The target is a coil-containing protein from an unclassified Caudoviricetes virus, possibly just one domain of it: MATLFIHAVIETQTKLEALHGLVTAFKMPKELGAAIGEASTRCKQLEDSIRRDSRLEAQLNIDEFKSYAQEALIITVNLGEPTIGNLLDRIFNEMNNDI

The starting binder is a nanobody: EVQLVESGGGLVQAGGSLRLFCAASGFISSKTLIAWLRQAPGKRREWVALIRHKDRTRYADSVKDRFTISRDNAKNTVSLQMNSLKPEDTAIYFCARVDSNFKILWGQGTQVTVSS

Predicted complex (target, then binder):
């Protein structure tokens, strides 16, 4: 159970770092890149919280991750085409199913 | 059932101020993101301001320092104070909520018209 949870967190962090790079490279709104980057950071901190077996710290990092994920999703409305928004939605919901 | 209802729109002179309200049935969590977006005729819908977890806020560059978003948890409302309005702020303004499962709920919109 804990091992599967950490795997999902690591996988999500990896996907978000890749997407952060693409968003930056394609000169999308800086607020989108920032939100994706912060969500990735919270995944890394969540991984550390899980390894330390700190339920309170893990929940705080989950709350922050979800908050930045929500921000990223609403900012994708500005893009006018759905590709990045759909990808983020898929990444976030796959993570949410495991946490 | 959750619904978002916008109010406070109307006609205002350039340089004037207007306050929009977004009332929500059923949500009381500070972990929900509430955003204001706008759509001008012939343009794409764009985000304007948002308030999220811990009442953290963010604004689009075009409205920064003129618009202020705030939350009143006692009244279960979010408001958008719009100062120094310009004709280019004319649009339908939508309230939106993004919940903890990443579902976006949209309001019906309220018209803001800024005349010169």
């Amino acid at each position: 159970m804990a091992t599967l949870f950490i795997h999902a967190v690591i996988e999500t962090q990896t996907k978000l770092e890749a997407l952060h790079g693409l968003v930056t490279a394609f000169k999308m709104p800086k607020e989108l890149g920032a939100a994706i980057g912060e969500a990735s950071t919270r995944c890394k901190q969540l991984e550390d919280s899980i390894r330390r077996d700190s339920r309170l710290e893990a929940q705080l990092n989950i709350d922050e991750f979800k908050s930045y994920a929500q921000e990223a999703l609403i900012i994708t409305v500005n893009l006018g085409e759905p590709t990045i928004g759909n990808l983020l939605d898929r990444i976030f919901n796959e993570m949410n199913n495991d946490i | 059932e959750v619904q978002l209802v916008e109010s406070g729109g109307g006609l205002v002179q350039a340089g004037g101020s207007l306050r929009l309200f977004c009332a929500a049935s059923g949500f009381i969590s500070s972990k929900t993101l509430i955003a204001w977006l706008r759509q001008a005729p012939g343009k794409r819908r764009e985000w304007v301001a948002l308030i999220r977890h811990k009442d953290r806020t963010r604004y689009a560059d075009s409205v920064k320092d003129r618009f202020t978003i705030s939350r009143d948890n006692a009244k279960n409302t979010v408001s958008l104070q719009m100062n120094s309005l310009k004709p280019e702020d004319t649009a339908i303004y939508f309230c939106a909520r993004v919940d903890s499962n990443f579902k976006i709920l949209w309001g019906q919109g309220t018209q803001v018209t800024v005349s010169s």

Residues are numbered sequentially along each chain, not by an antibody scheme. All structures and binding effects described here are computed predictions rather than measurements.

The site is almost entirely helical. Target Asp63, Glu64 and Glu71 form an acidic patch facing the binder's CDR1 and CDR2 loops, while target Ile74, Ile75 and Val77 offer a hydrophobic surface to the framework. CDR3 reaches across target Gln70 toward Leu73, Phe92 and Asn96. Each design mutates the best binder so far, called the parent, and is compared with it.

The first design is Phe102 to Ile, in CDR3, and the predicted advantage goes heavily to the parent. Phe packs against target Lys66, Ala69, Gln70, Leu73, Phe92 and Asn96, whereas Ile keeps only Ala69, Leu73 and Phe92. A small, branched side chain apparently cannot cover the surface that a flat ring does.

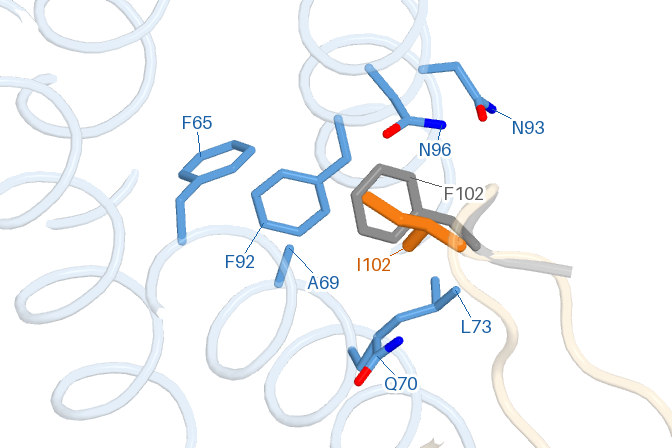
Phe102 to Ile near target Ala69, Leu73 and Phe92, with the old side chain gray, the new one orange and target residues blue. Dashes in these pictures mark polar contacts in a single prediction; some don't hold up in repeat predictions, and the text doesn't count them.

Combining Leu33 to Met, Arg56 to Leu and Val98 to Gly is expected to weaken binding greatly. Met33, in CDR1, keeps Leu's contacts. Leu56, in CDR2, gives up a salt bridge to target Glu64, and Gly98, in CDR3, loses both the packing on target Gln70 and Ile74 and a backbone hydrogen bond to Gln70. The blame cannot be assigned to any one mutation.

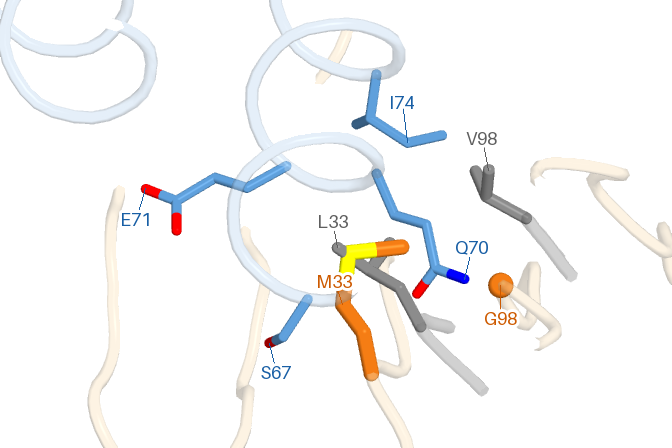
Leu33 to Met and Val98 to Gly beside target Gln70, Glu71 and Ile74.

Relative to the parent, Arg52 to Leu in CDR2 is predicted to bind far worse. Arg hydrogen-bonds to target Ser67 and Tyr68 and forms a salt bridge with Glu71; Leu merely grazes Ser67 and Glu71. This parent seems to rely on the polar network that Arg supplies.

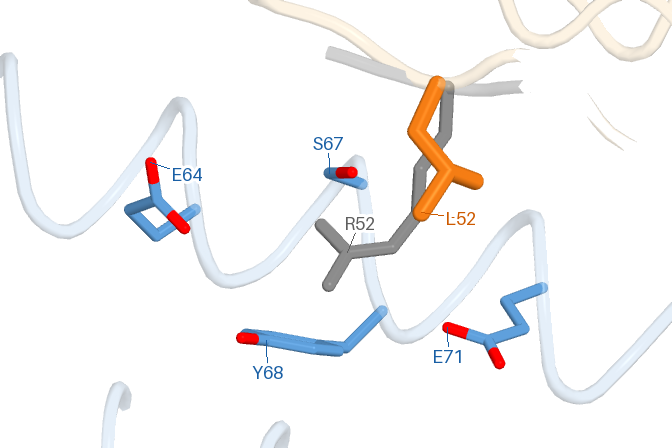
Arg52 to Leu among target Ser67, Tyr68 and Glu71.

Next comes Leu33 to Gln, predicted to be much looser than the parent. Leu rests on target Gln70, Glu71 and Ile74, but with Gln the complex has no reliable modelled arrangement. Burying a polar amide beside Ile74 may be costly, though there are no new contacts to check this against.

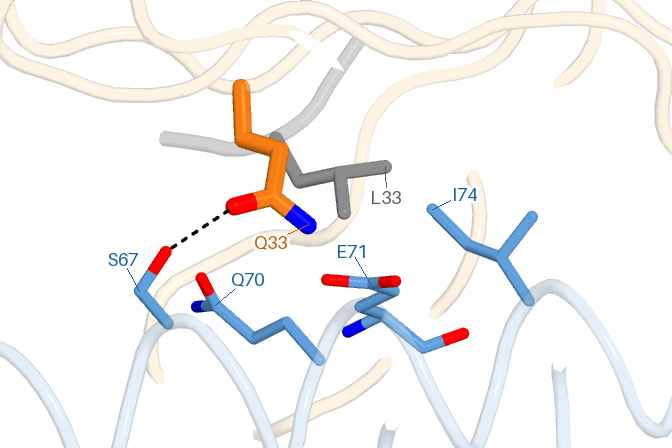
Leu33 to Gln beside target Gln70, Glu71 and Ile74.

Arg56 to Phe versus the parent is a large predicted loss. Phe cannot reproduce the salt bridge to target Glu64, but the binder's placement is too uncertain to show what actually causes the trouble.

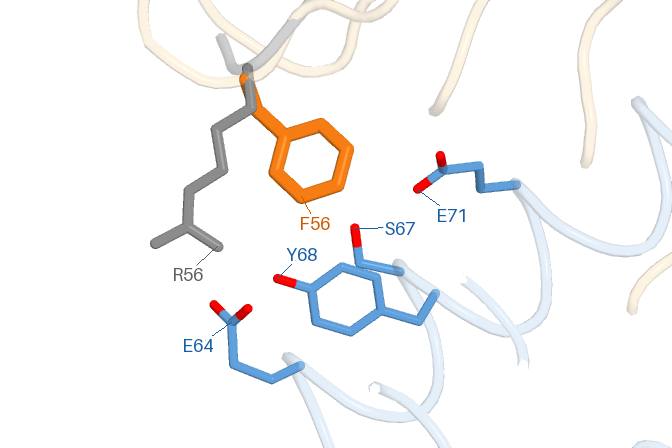
Arg56 to Phe near target Glu64, Tyr68 and Glu71.

Arg56 to Tyr is expected to weaken binding sharply. Tyr trades the salt bridge with target Glu64 for packing on Tyr68 and Glu71 and a hydrogen bond to Glu71. Meanwhile, binder Lys31 loses its hold on target Asp63 and Gln70. Accommodating a ring here may displace the binder, so that local gains are paid for elsewhere.

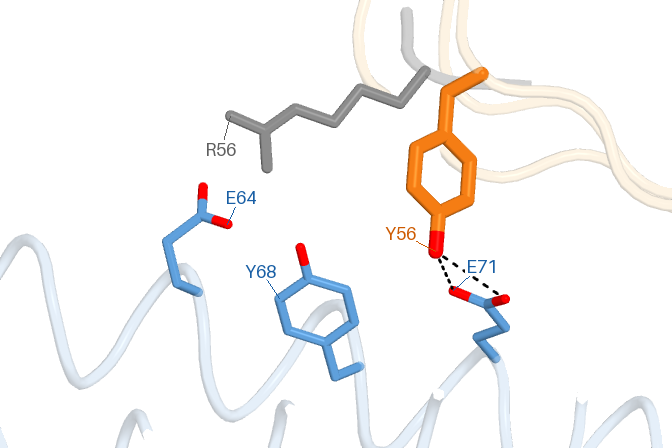
Arg56 to Tyr with target Glu64, Tyr68 and Glu71.

Compared with the parent, the combination of Leu50 to Phe, Ser100 to Gly and Asn101 to Asp is predicted to bind worse. Phe50, in CDR2, turns a glancing contact into packing on target Glu71, Ile74 and Ile75. In CDR3, Gly100 gains a backbone hydrogen bond to target Asn96, while Asp101 loses the bond Asn made to that residue. Binder Arg52 also loses its bond to target Ser67, and the individual effects cannot be separated.

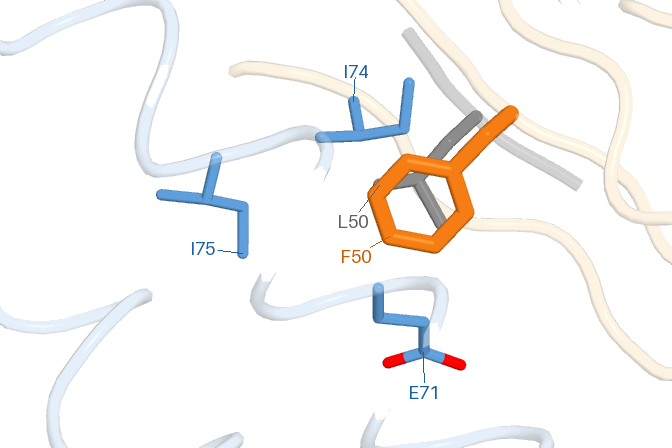
Leu50 to Phe against target Glu71, Ile74 and Ile75.

Ser100 to Met is computed to be tighter than the parent. Ser only brushes the target, whereas Met packs on target Lys66. The hydrocarbon stem of a lysine is a useful partner for a long nonpolar side chain, which may explain the gain. This design becomes the parent.

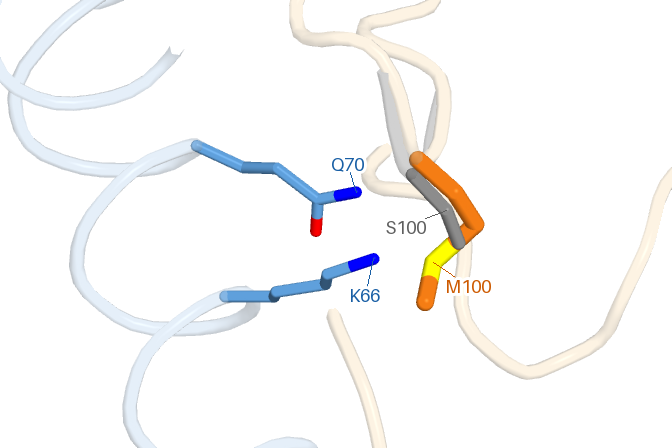
Ser100 to Met near target Lys66 and Gln70.

With Lys31 to Thr, in CDR1, the prediction strongly favors the parent. Lys packs on target Asp63, forms a salt bridge with it, and hydrogen-bonds through its backbone to Gln70. Thr keeps none of this. Because the backbone bond goes too, the cost may reflect a shifted loop rather than simply a missing charge.

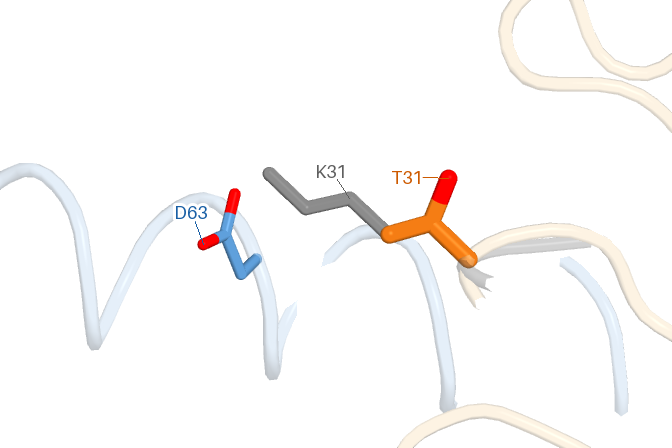
Lys31 to Thr near target Asp63.

Thr32 to Asp, also in CDR1, is expected to improve binding. Both residues sit at the very edge of contact with target Gln70, so direct interactions do not explain the result. Binder Met100 gains a backbone hydrogen bond to target Lys66, hinting at an effect on loop positioning. Asp32 is carried forward.

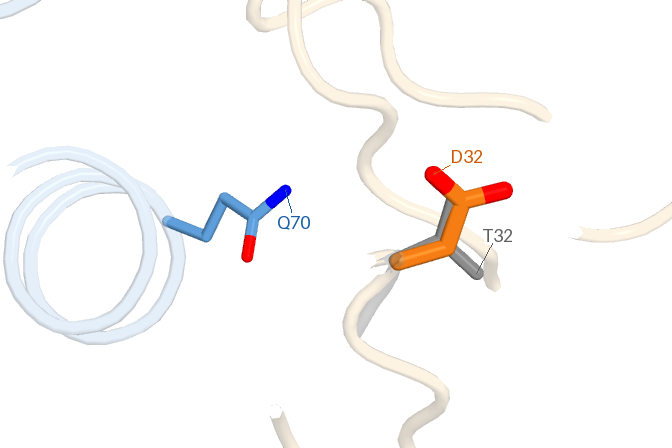
Thr32 to Asp beside target Gln70.

Relative to the parent, Asp55 to Gly is predicted to bind about the same. Neither residue makes lasting contact with the target from this CDR2 position, so there seems little to gain or lose. The parent keeps Asp55.

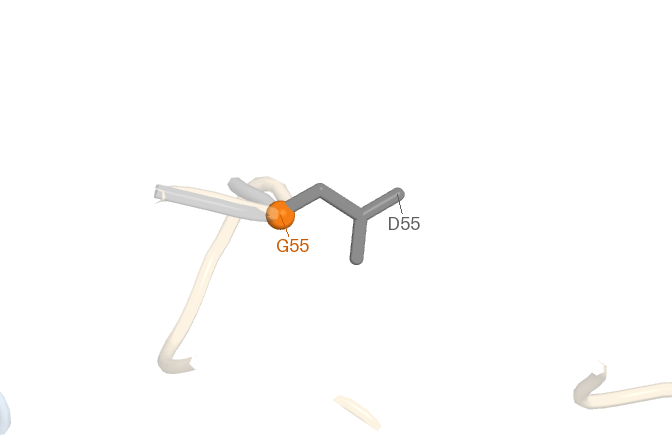
Asp55 to Gly, with no target residue close enough to draw.

Then comes Asp32 to Gly, modelled as looser than the parent. The faint contact with target Gln70 is unchanged, but backbone hydrogen bonds vanish between binder Lys31 and target Gln70, and between binder Met100 and target Lys66. Position 32 plausibly supports the surrounding loops, a job for which flexible Gly is poorly suited.

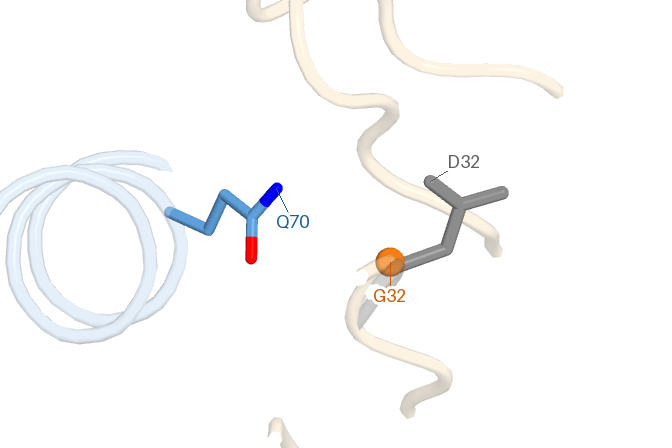
Asp32 to Gly beside target Gln70.

His53 to Arg, Val98 to Ile and Ile104 to Lys together hold the predicted advantage over the parent. In CDR2, where His made only marginal contact, Arg53 packs on target Asp63 and Ser67 and forms a salt bridge with Glu64. Ile98 preserves Val's contacts. In CDR3, Lys104 reaches target Asp89 from a position that had no steady partner. Matching acidic residues with positive charges is a reasonable explanation, but no mutation is tested alone. All three enter the new parent.

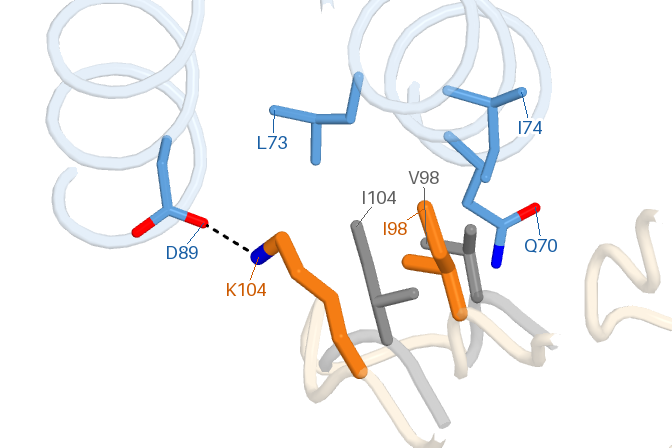
Val98 to Ile and Ile104 to Lys with target Gln70, Ile74 and Asp89.

Phe102 to Leu is expected to weaken binding. Leu retains packing on target Ala69, Leu73, Phe92 and Asn93 but no longer covers Lys66, Gln70 or Asn96, and binder Asn101 loses its hydrogen bond to target Asn96. As with Ile, hydrophobicity alone does not seem to replace the ring's breadth.

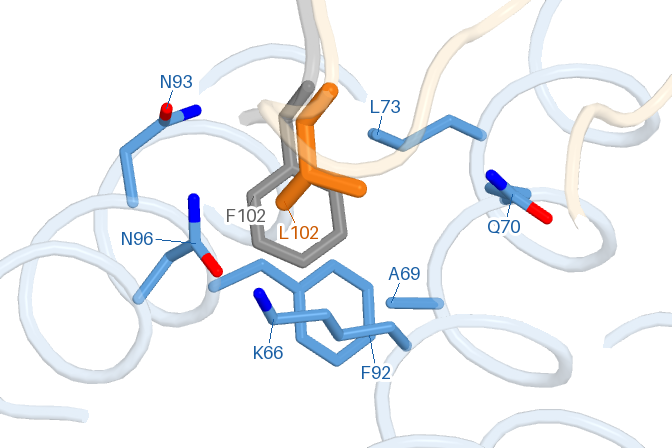
Phe102 to Leu among target Lys66, Ala69, Leu73, Phe92 and Asn96.

Against the parent, a design with Leu33 to Thr, Arg52 to Ser and Arg56 to Leu is predicted to bind far worse. It shrinks the side chain resting on target Ile74 and removes charges paired with target Glu71 and Glu64. No dependable binding geometry emerges, so the separate contributions remain unknown.

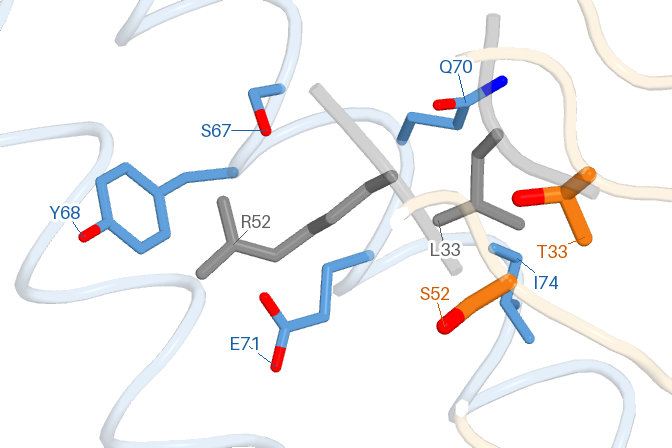
Leu33 to Thr and Arg52 to Ser near target Tyr68, Glu71 and Ile74.

Lys31 to Asp is computed to be all but indistinguishable from the parent. The salt bridge to target Asp63 disappears, but binder Arg53 forms one in its place. Unlike Thr earlier, Asp also keeps the backbone hydrogen bond to target Gln70. Either feature could explain the tolerance, since the parent has changed in between. Lys31 stays.

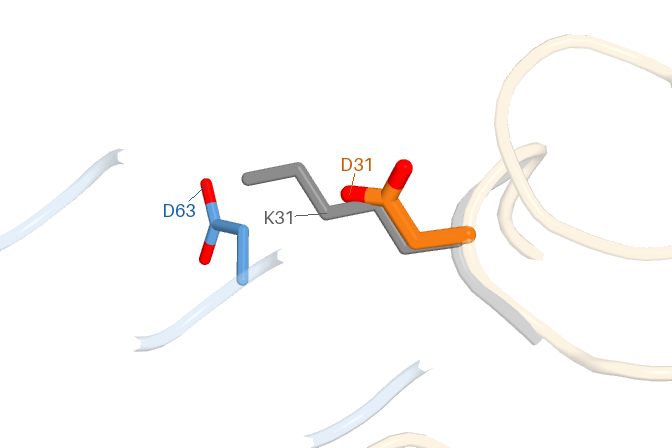
Lys31 to Asp near target Asp63.

Arg56 to Gln versus the parent is a predicted tie. Gln makes no stable contact, but binder Arg52 takes up a salt bridge with target Glu64, and binder Arg53 adds one with Asp63. Neighboring arginines appear to cover the loss, and flexible Gln may fit where the rings did not. Arg56 is retained.

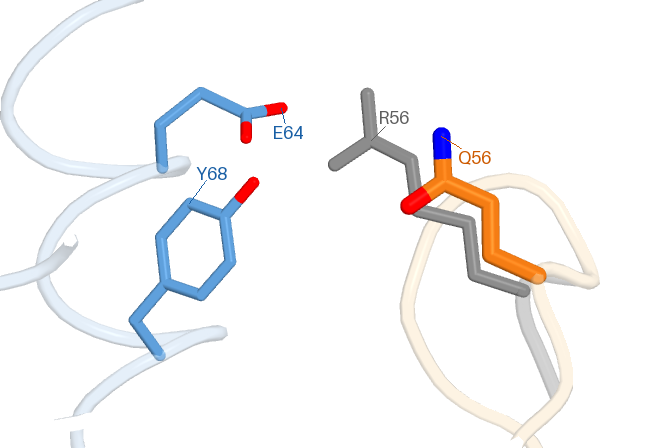
Arg56 to Gln near target Glu64 and Tyr68.

Arg52 to Leu, tried on this parent, is expected to leave binding about as it is. Leu keeps only the packing on target Glu71, while binder Arg56 picks up the hydrogen bond to target Ser67. The same mutation was a large predicted loss earlier, so the intervening changes, perhaps Arg53 especially, seem to have made Arg52 dispensable. The parent is unchanged.

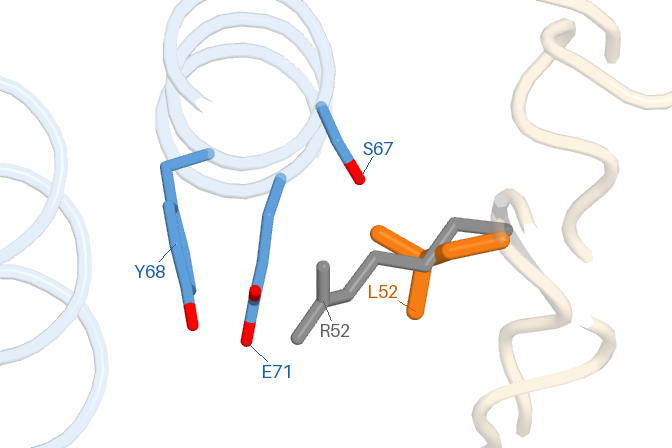
Arg52 to Leu beside target Ser67, Tyr68 and Glu71.

The best design overall carries Thr32 to Asp, His53 to Arg, Val98 to Ile, Ser100 to Met and Ile104 to Lys. It is predicted to bind far better than the starting nanobody, with a confidently modelled interface.

Its sequence is: EVQLVESGGGLVQAGGSLRLFCAASGFISSKDLIAWLRQAPGKRREWVALIRRKDRTRYADSVKDRFTISRDNAKNTVSLQMNSLKPEDTAIYFCARIDMNFKKLWGQGTQVTVSS

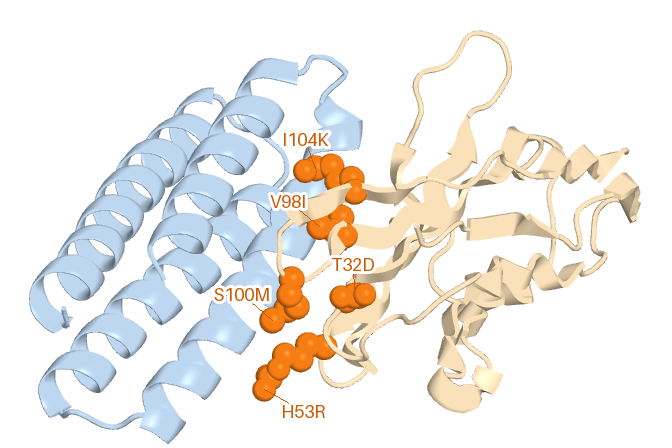
The final complex, with the target pale blue, the binder pale orange and side chains that differ from the start as orange spheres.

For this target, the predictions favor a binder with a broad aromatic ring at 102, spanning the surface around target Leu73 and Phe92, and Leu at 33 against target Ile74. Met at 100 suits target Lys66, and Asp at 32 appears to help indirectly. Backbone hydrogen bonds to target Gln70 from binder positions 31, 98 and 99 are worth preserving, as is the framework packing of Leu37 and Trp47 along target Ile74, Ile75 and Val77, although the framework was never varied.

The acidic patch of target Asp63, Glu64 and Glu71 is best met by a cluster of positive side chains, supplied by binder positions 31, 52, 53, 56 and 58. With the full cluster present, the charge at 31, 52 or 56 can be given up singly at little predicted cost. Arg53, Ile98 and Lys104, the last facing target Asp89, are supported only as a set. The predictions argue against Ile or Leu at 102, Gln at 33, aromatic rings at 56, Thr at 31 and Gly at 32.